The starting design was a 119-residue nanobody (VHH) modelled against the UPF0125 protein Lsai_1036 from Legionellaceae. Its CDR2 sat on a helical part of the target, and its CDR3 lay mostly along the neighbouring loops.

Target sequence: MIKVEVVYVPVTKAVVHRALDLKPGATVSDALHASEIYEIHPETRGYSVGIFSKQVSLAHVLKEGDRIEIYRPLILDPKESRRKKANVLSEKNKI

Starting nanobody: QVQLAETGGGLVQPGGARTLSCAASESVFRFSMLGWYRQAPGKPRELVAEITGSGRTYYGDSLKGRFTISRDNAANTVNLQMNNLAPEDTALYYCNALLDRNLQIFDYWGQGTQVTVSS

Structure prediction before any mutation:
């Protein structure tokens, strides 16, 4: 078993912090299901996730001690949009 | 844009069985999560069944082991086999998929297919 955590900071509620025991080879998607975060906070379905401040895919294979962080979407306004171009990798712009 | 299309809904007698299918415009094996939700009138949408990218399956607590989810590679569908249906299973059933593309996660929903259980 590997020990991992799922963390999410909702806009209006207390921080969610779930400690999980998963089988080796578990992915981020497996951790999200085990945490029940989509049932407790349905708004999180489709949010980006990261581990130690580095964004990862849902298929990312977990290691002992990983902390999965669910990121609220950024609210873009004209000021913020002009400042944020450096945060976008070329491959992340495809939609 | 991913397109999801449900089929297989309709009227079913209590104790009956039915298979729902969801056709996807991308390979069903590309989705990080792929499955089914349902919503009865006046109730919140709830998880029915889901397959994750690792191939693991998950089921909602209220289903009593009566439902089975699978992916059909030849048809490029995700299927929900429903057995021993009861009136409480009456709902609009939605196909849902999460696609992770270049570290962006896209959430897609079908239009839904109605399953009505009555004698």

Numbering runs sequentially along each chain and follows no antibody scheme. In CDR2, T52, S54 and R56 gathered around target D30, while E50 and Y58 lay against target H33. Binder Y37, E50 and N96 made polar contacts with target R45, and binder M33 touched target S29, L32 and Y38. Binder S32, L98, D100 and I105 surrounded target L58.

All structures and binding effects here are computed estimates that experiments would have to confirm. Each round applied its changes to the incumbent, the best design up to that point, and was judged against it.

Round 1 made T52Y in CDR2, where the threonine had touched target S29 and hydrogen-bonded to target D30. Set against the incumbent, the variant was a weaker predicted binder. Its position on the target could not be modelled reliably. A tyrosine ring was probably too long to fit beside the helix and keep the threonine's hydrogen bond.

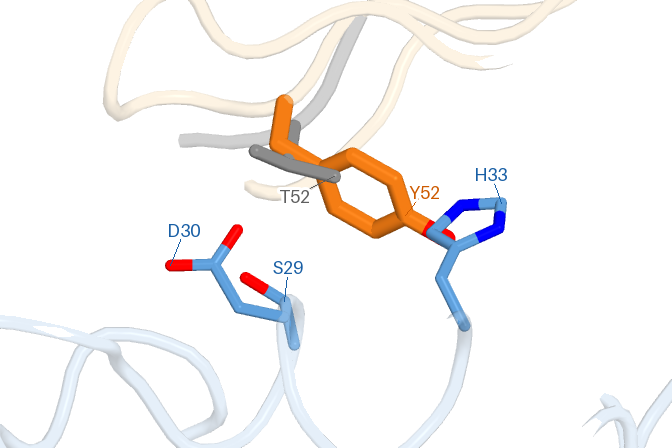
T52Y laid onto the earlier design's pose near target S29, D30 and H33, with the old side chain gray, the new one orange and target residues blue. Throughout, dashed lines are the polar contacts of just the one model drawn; some don't hold up in repeat predictions, and the text doesn't count them.

Round 2 tried L98V, shortening a CDR3 leucine that had rested against target Y38, R45 and L58. Carrying L98V, the nanobody was predicted to bind worse than the incumbent. No dependable arrangement of the complex emerged, but valine plausibly lacked the reach to span those side chains.

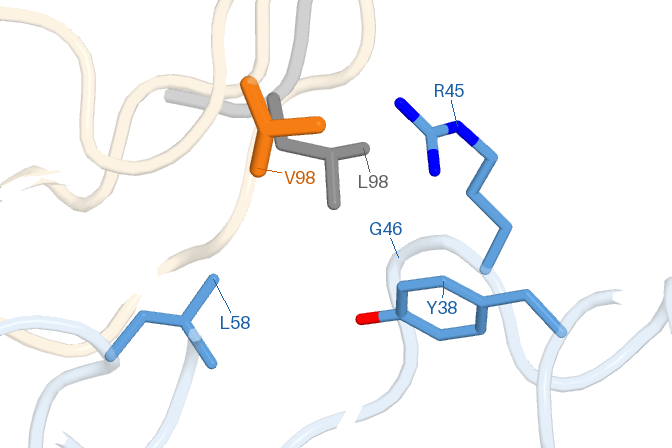
L98V among target Y38, R45, G46 and L58.

Round 3 made I105S in CDR3, where the isoleucine had lain against target G46 and L58. When it was introduced, what we saw was much looser predicted binding. The new contacts were uncertain. A small polar serine would be expected to leave the hydrophobic side chain of target L58 poorly covered.

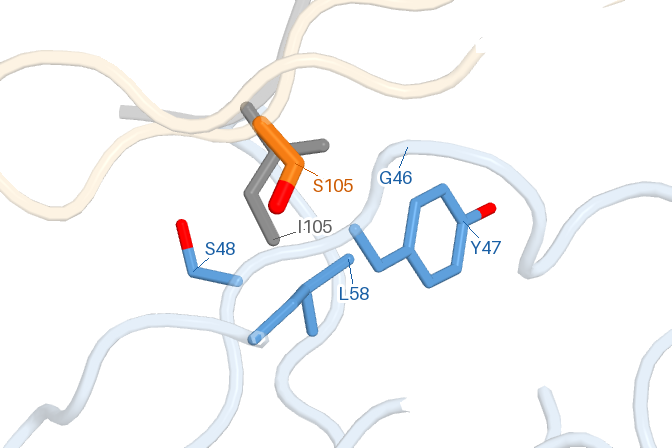
I105S beside target G46, Y47, S48 and L58.

Round 4 tested F106T, at a CDR3 position with no consistent target contact. What came of it was essentially no shift in computed binding, and the incumbent stayed. The threonine found no lasting partner either, which suggested that this side chain contributed little to the interface.

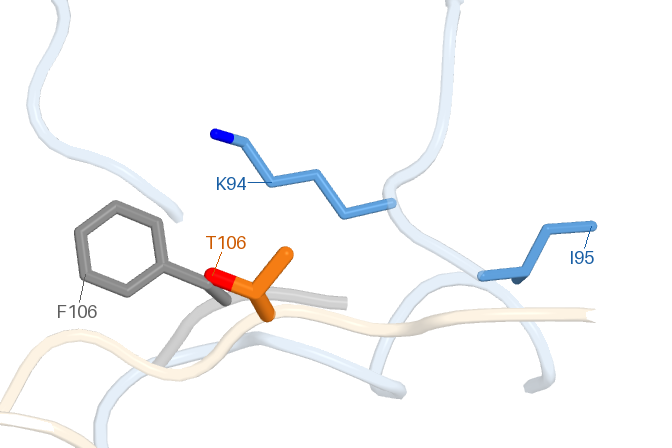
F106T, with target K94 and I95 drawn.

Round 5 made D100P in CDR3. The aspartate had touched target S57 and hydrogen-bonded to the backbone of target L58. By the prediction, D100P strongly disfavored complex formation, and it left the binding mode unresolved. Proline has no side-chain group to accept that hydrogen bond, and its ring may also have distorted the loop.

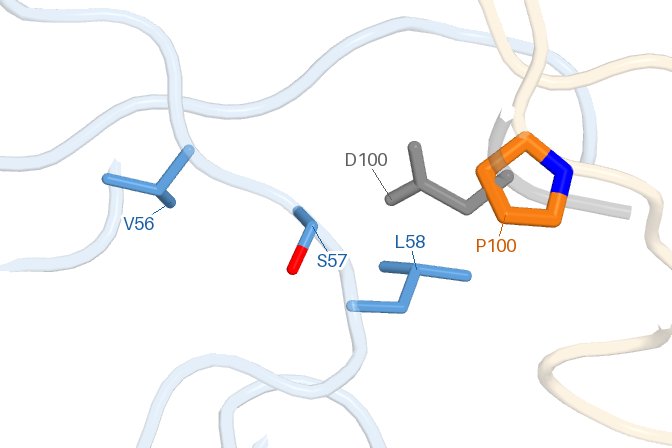
D100P beside target V56, S57 and L58.

Round 6 combined S32F/Y58W. Binder S32, in CDR1, had touched target L58, and binder Y58, in CDR2, had leaned on target H33. The variant was modelled as a far weaker binder than the incumbent and could not be placed with confidence. Either larger side chain might have crowded the interface, but their effects could not be separated.

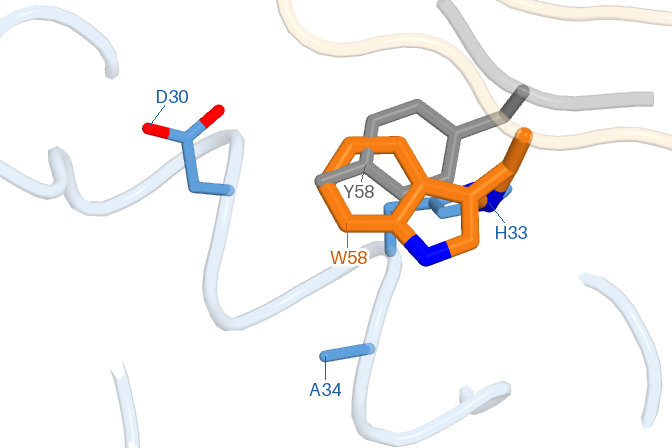
Y58W near target D30, H33 and A34.

Round 7 tried I105G, removing the side chain that had met target G46 and L58. With this change the nanobody was expected to bind worse than the incumbent. The model gave no trustworthy contacts. Taken with the serine result, the loss pointed to a need for hydrophobic bulk at this position.

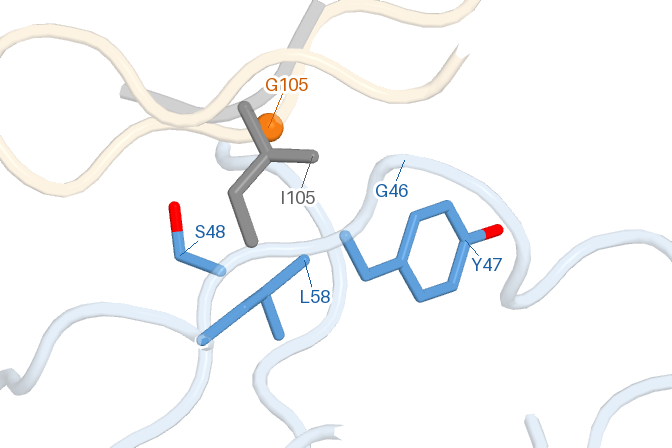
I105G laid onto the earlier design's pose, with target G46, Y47, S48 and L58.

Round 8 paired Y58H/L98W, replacing the tyrosine on target H33 and the leucine among target Y38, R45 and L58. Once both were in, we saw looser predicted binding, with no well-defined complex. Tryptophan may have overfilled the leucine's space, or histidine may have covered target H33 less well, but neither change was tested alone.

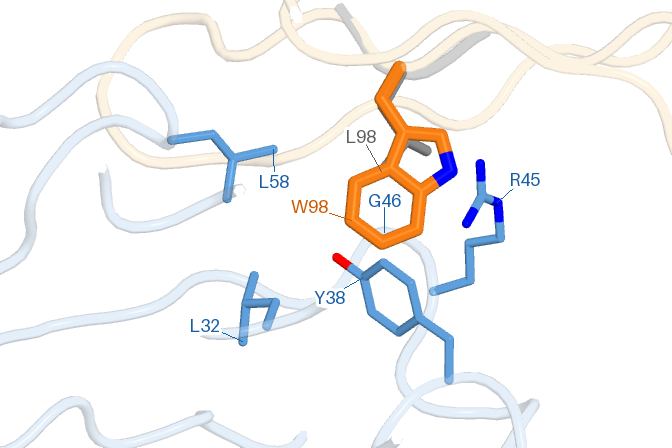
L98W laid onto the earlier design's pose, among target L32, Y38, R45, G46 and L58.

Round 9 combined T52K/I105F. The threonine had contacted target S29 and D30, and the isoleucine target G46 and L58. What the pair gave was a decline in computed binding and an uncertain placement. Lysine could in principle pair with target D30, but it may have been too long for this spot. The round did not show which change was responsible.

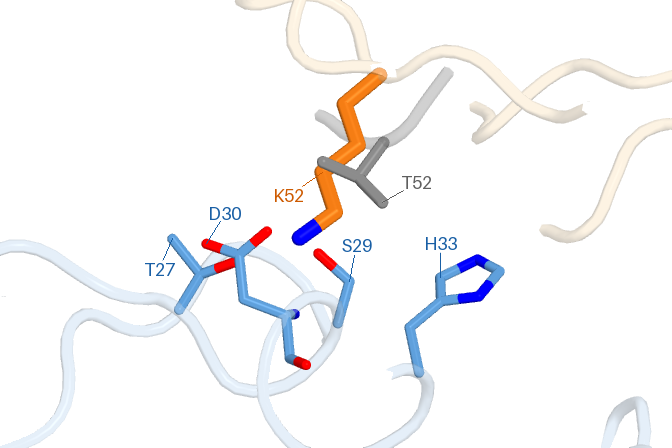
T52K laid onto the earlier design's pose, near target T27, S29, D30 and H33.

Round 10 made D100T, again replacing the aspartate that met target S57 and the backbone of target L58. The change was predicted to disfavor complex formation heavily. Its contacts could not be read reliably, though a short, neutral hydroxyl was probably a poor substitute for a carboxylate facing a backbone amide.

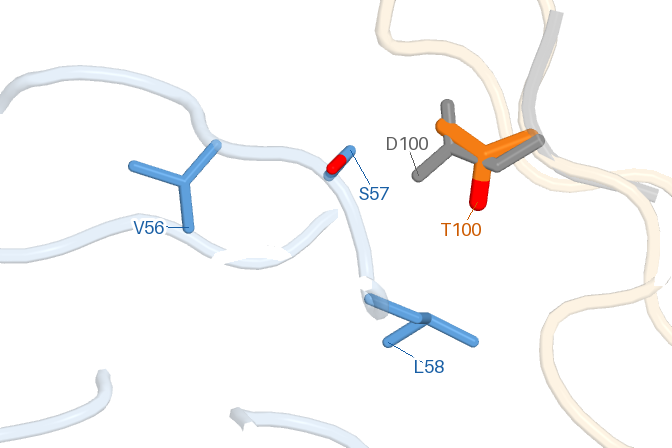
D100T next to target V56, S57 and L58.

Round 11 tested S32K, at the CDR1 serine beside target L58. Compared with the incumbent, this variant was a much weaker binder in the prediction and had no settled position. A long, charged side chain would sit badly against a leucine. The result also fit the idea, raised by the pair containing S32F, that room here was limited.

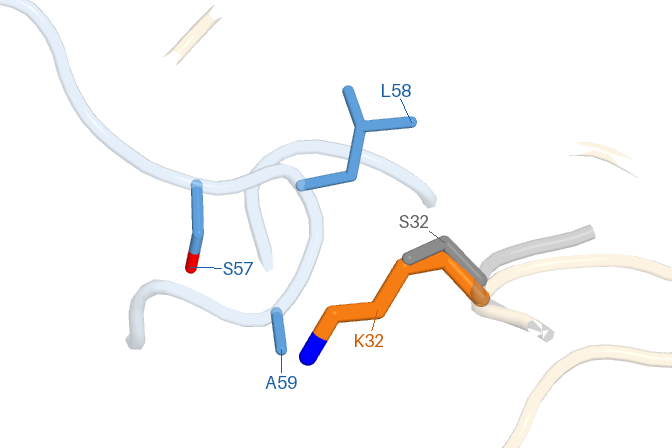
S32K laid onto the earlier design's pose, beside target S57, L58 and A59.

Round 12 made E50D in CDR2, where the glutamate had lain against target H33 and formed a salt bridge with target R45. Carrying E50D, the nanobody was predicted to bind much like the incumbent, which was retained. The aspartate kept both interactions and added a hydrogen bond to target H33 as the nanobody shifted. Binder M33 reached target R45, and the backbone of binder D61 bonded to target E39, while binder T52 lost touch with target S29 and binder L98 with target Y38. The gains and losses apparently cancelled.

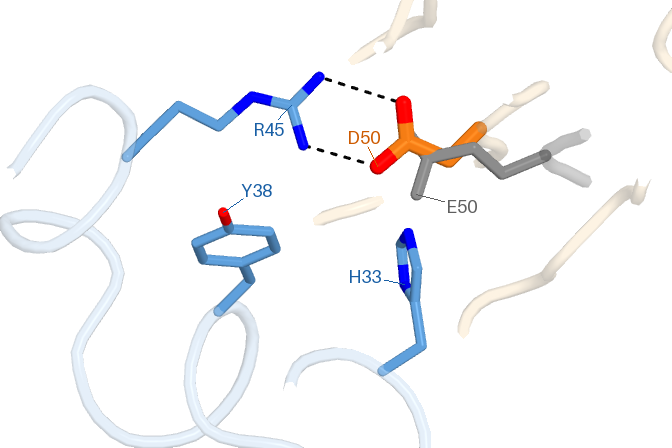
E50D with target H33, Y38 and R45.

Round 13 combined E50T/N96Q. The glutamate had engaged target H33 and R45, and the CDR3 asparagine had hydrogen-bonded to the same arginine. On introducing the pair, we saw roughly steady predicted binding, so it was not carried forward. Binder T50 touched and hydrogen-bonded to target H33, the salt bridge was gone, and binder Q96 only grazed target R45.

Elsewhere, binder Y37 bonded to target E39, and binder R56 and W109 came against target D30 and R45, respectively. Binder T52 drew away from target S29, as did binder L98 from target R45. The salt bridge therefore looked dispensable, although the new contacts may have masked its loss.

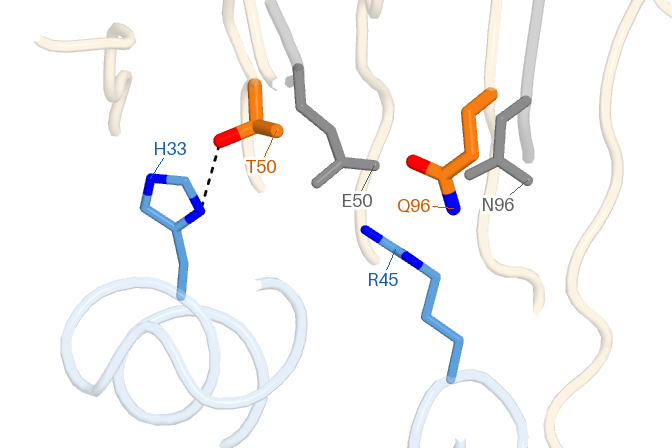
E50T/N96Q with target H33 and R45.

Round 14 tried N102D/Q104W, at CDR3 positions that had made no persistent contact with the target. The result was a decline in predicted binding, without a reliable model of the complex. The contacts did not explain this loss.

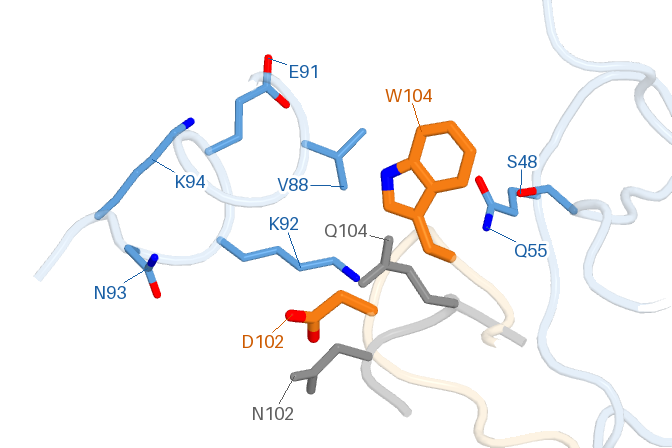
N102D/Q104W, with target S48, Q55, V88 and E91 through K94 drawn.

Round 15 made E50L, putting a hydrophobic side chain in place of the glutamate that touched target H33 and paired with target R45. E50L was computed to favor complex formation strongly, and the variant became the incumbent. The leucine stayed against target H33 with no salt bridge. The nanobody moved, letting the backbone of binder G53 hydrogen-bond to target S29, while binder Y37 and L98 gave up their packing against target R45.

Since neither aspartate nor threonine (the latter alongside N96Q) had brought a gain, the likely advantage was a larger nonpolar surface against the histidine ring. The new seating may also have helped.

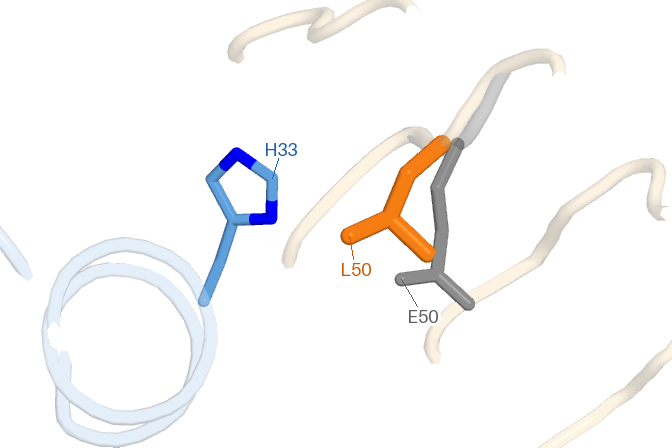
E50L against target H33, with the old binder laid onto the new pose.

Round 16 made L103S on the E50L design. This CDR3 leucine had run along target Q55, V56 and S57, with its backbone hydrogen-bonded to the glutamine. Set against the incumbent, the variant was a far weaker predicted binder. Serine kept the backbone bond and the contact with target Q55 but no longer reached target V56 or S57. That lost coverage probably outweighed a new contact between binder R56 and target K23.

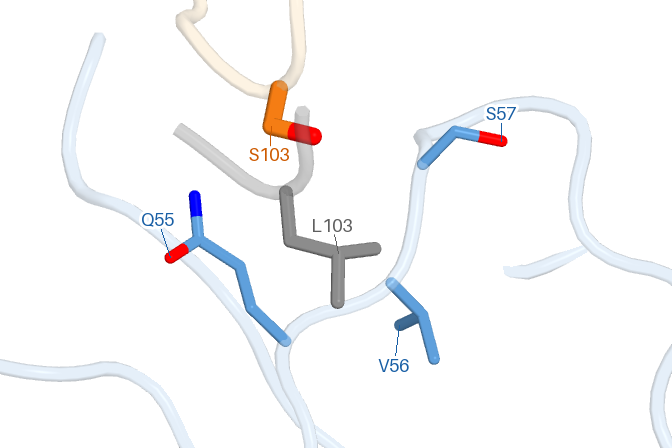
L103S along target Q55, V56 and S57.

Round 17 tested D100S. In the incumbent, the aspartate had rested on target S57 and L58 and bonded to the latter's backbone. With serine there, the nanobody was expected to bind far worse, and no clear binding mode emerged. Proline, threonine and serine had now all been costly, which suggested that the site depended on the reach and hydrogen bonding of the carboxylate.

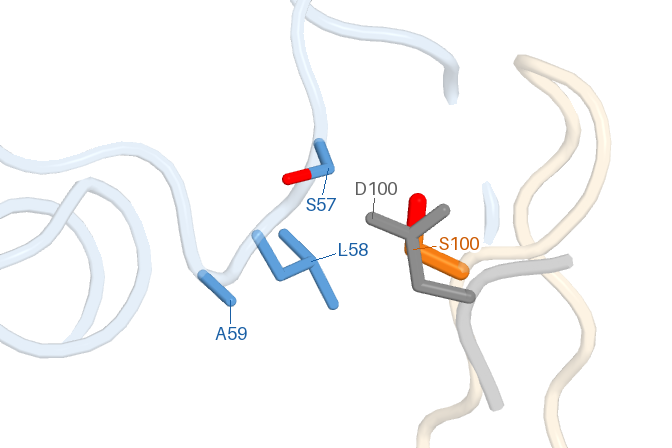
D100S laid onto the earlier design's pose, near target S57, L58 and A59.

Round 18 made I105F by itself, at the isoleucine lying against target G46 and L58. When it went in, we saw tighter predicted binding, and E50L/I105F became the incumbent. The phenylalanine kept those contacts and extended to target S48 and V49, so its broad ring likely covered the loop more fully. The loss in round 9 may therefore have come from T52K, although that variant also lacked E50L.

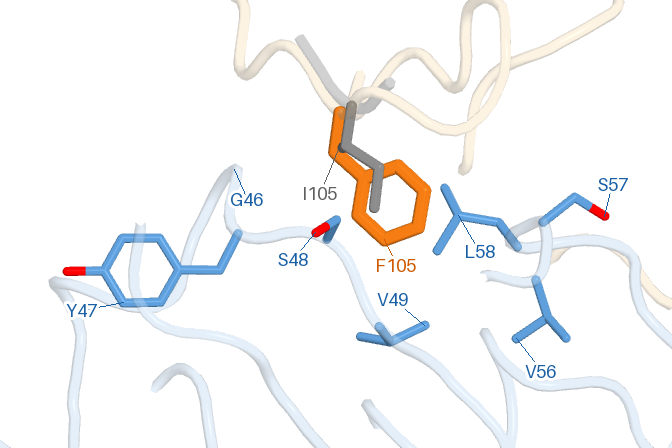
I105F among target G46 through V49 and V56 through L58.

Round 19 combined G53L/L103S. The CDR2 glycine had offered only its backbone hydrogen bond to target S29, while the leucine had bonded through its backbone to target Q55 and covered target Q55, V56 and S57. What the pair produced was a large improvement in predicted binding, and both changes were kept.

Binder L53 retained the backbone bond and set its side chain against target S29, L58 and A59. Binder S103 held its bond to target Q55, touched that residue and target V56, and hydrogen-bonded to the backbone of target S57. Binder R56 also bonded to the backbone of target K23, and binder F105 spread onto target Y47 and S57. L103S alone had been damaging, so the new leucine may have seated the nanobody where serine could be useful. However, G53L was never tested alone and I105F had arrived in between, so the gain could be assigned only to the pair.

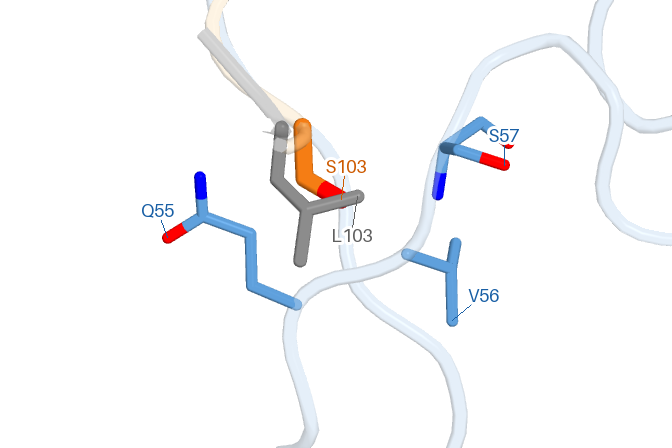
L103S beside target Q55, V56 and S57, with the old binder laid onto the new pose.

The best design overall carried E50L/G53L/L103S/I105F and was predicted to bind far better than the starting nanobody, with a confidently modelled interface.

Final sequence: QVQLAETGGGLVQPGGARTLSCAASESVFRFSMLGWYRQAPGKPRELVALITLSGRTYYGDSLKGRFTISRDNAANTVNLQMNNLAPEDTALYYCNALLDRNSQFFDYWGQGTQVTVSS

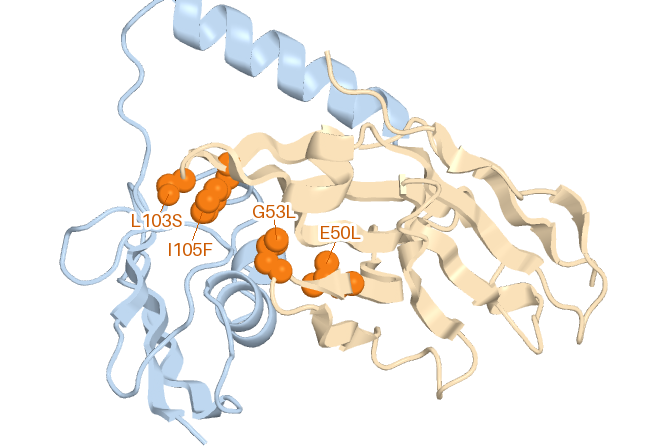
The whole final complex, with the target pale blue, the binder pale orange and the side chains that differ from the start as orange spheres.

Against this target, the predictions favored nonpolar cover over target H33 and around target L58. On the binder, that meant leucine at 50 for the histidine, leucine at 98 between target Y38 and L58, and phenylalanine at 105 across target G46 through V49 and L58. Leucine at 53, bridging helix and loop, was favored together with serine at 103.

Polar anchors framed this packing. Binder D100 held the backbone of target L58, and binder T52, S54 and Y58 hydrogen-bonded to target D30. In the final model, target R45 was met by binder N96, D107 and W109, with no need for an acid at 50.

The predictions argued against replacing binder D100, shrinking binder 98 or 105, placing long or bulky side chains at binder 32 or 52, and making L103S on its own.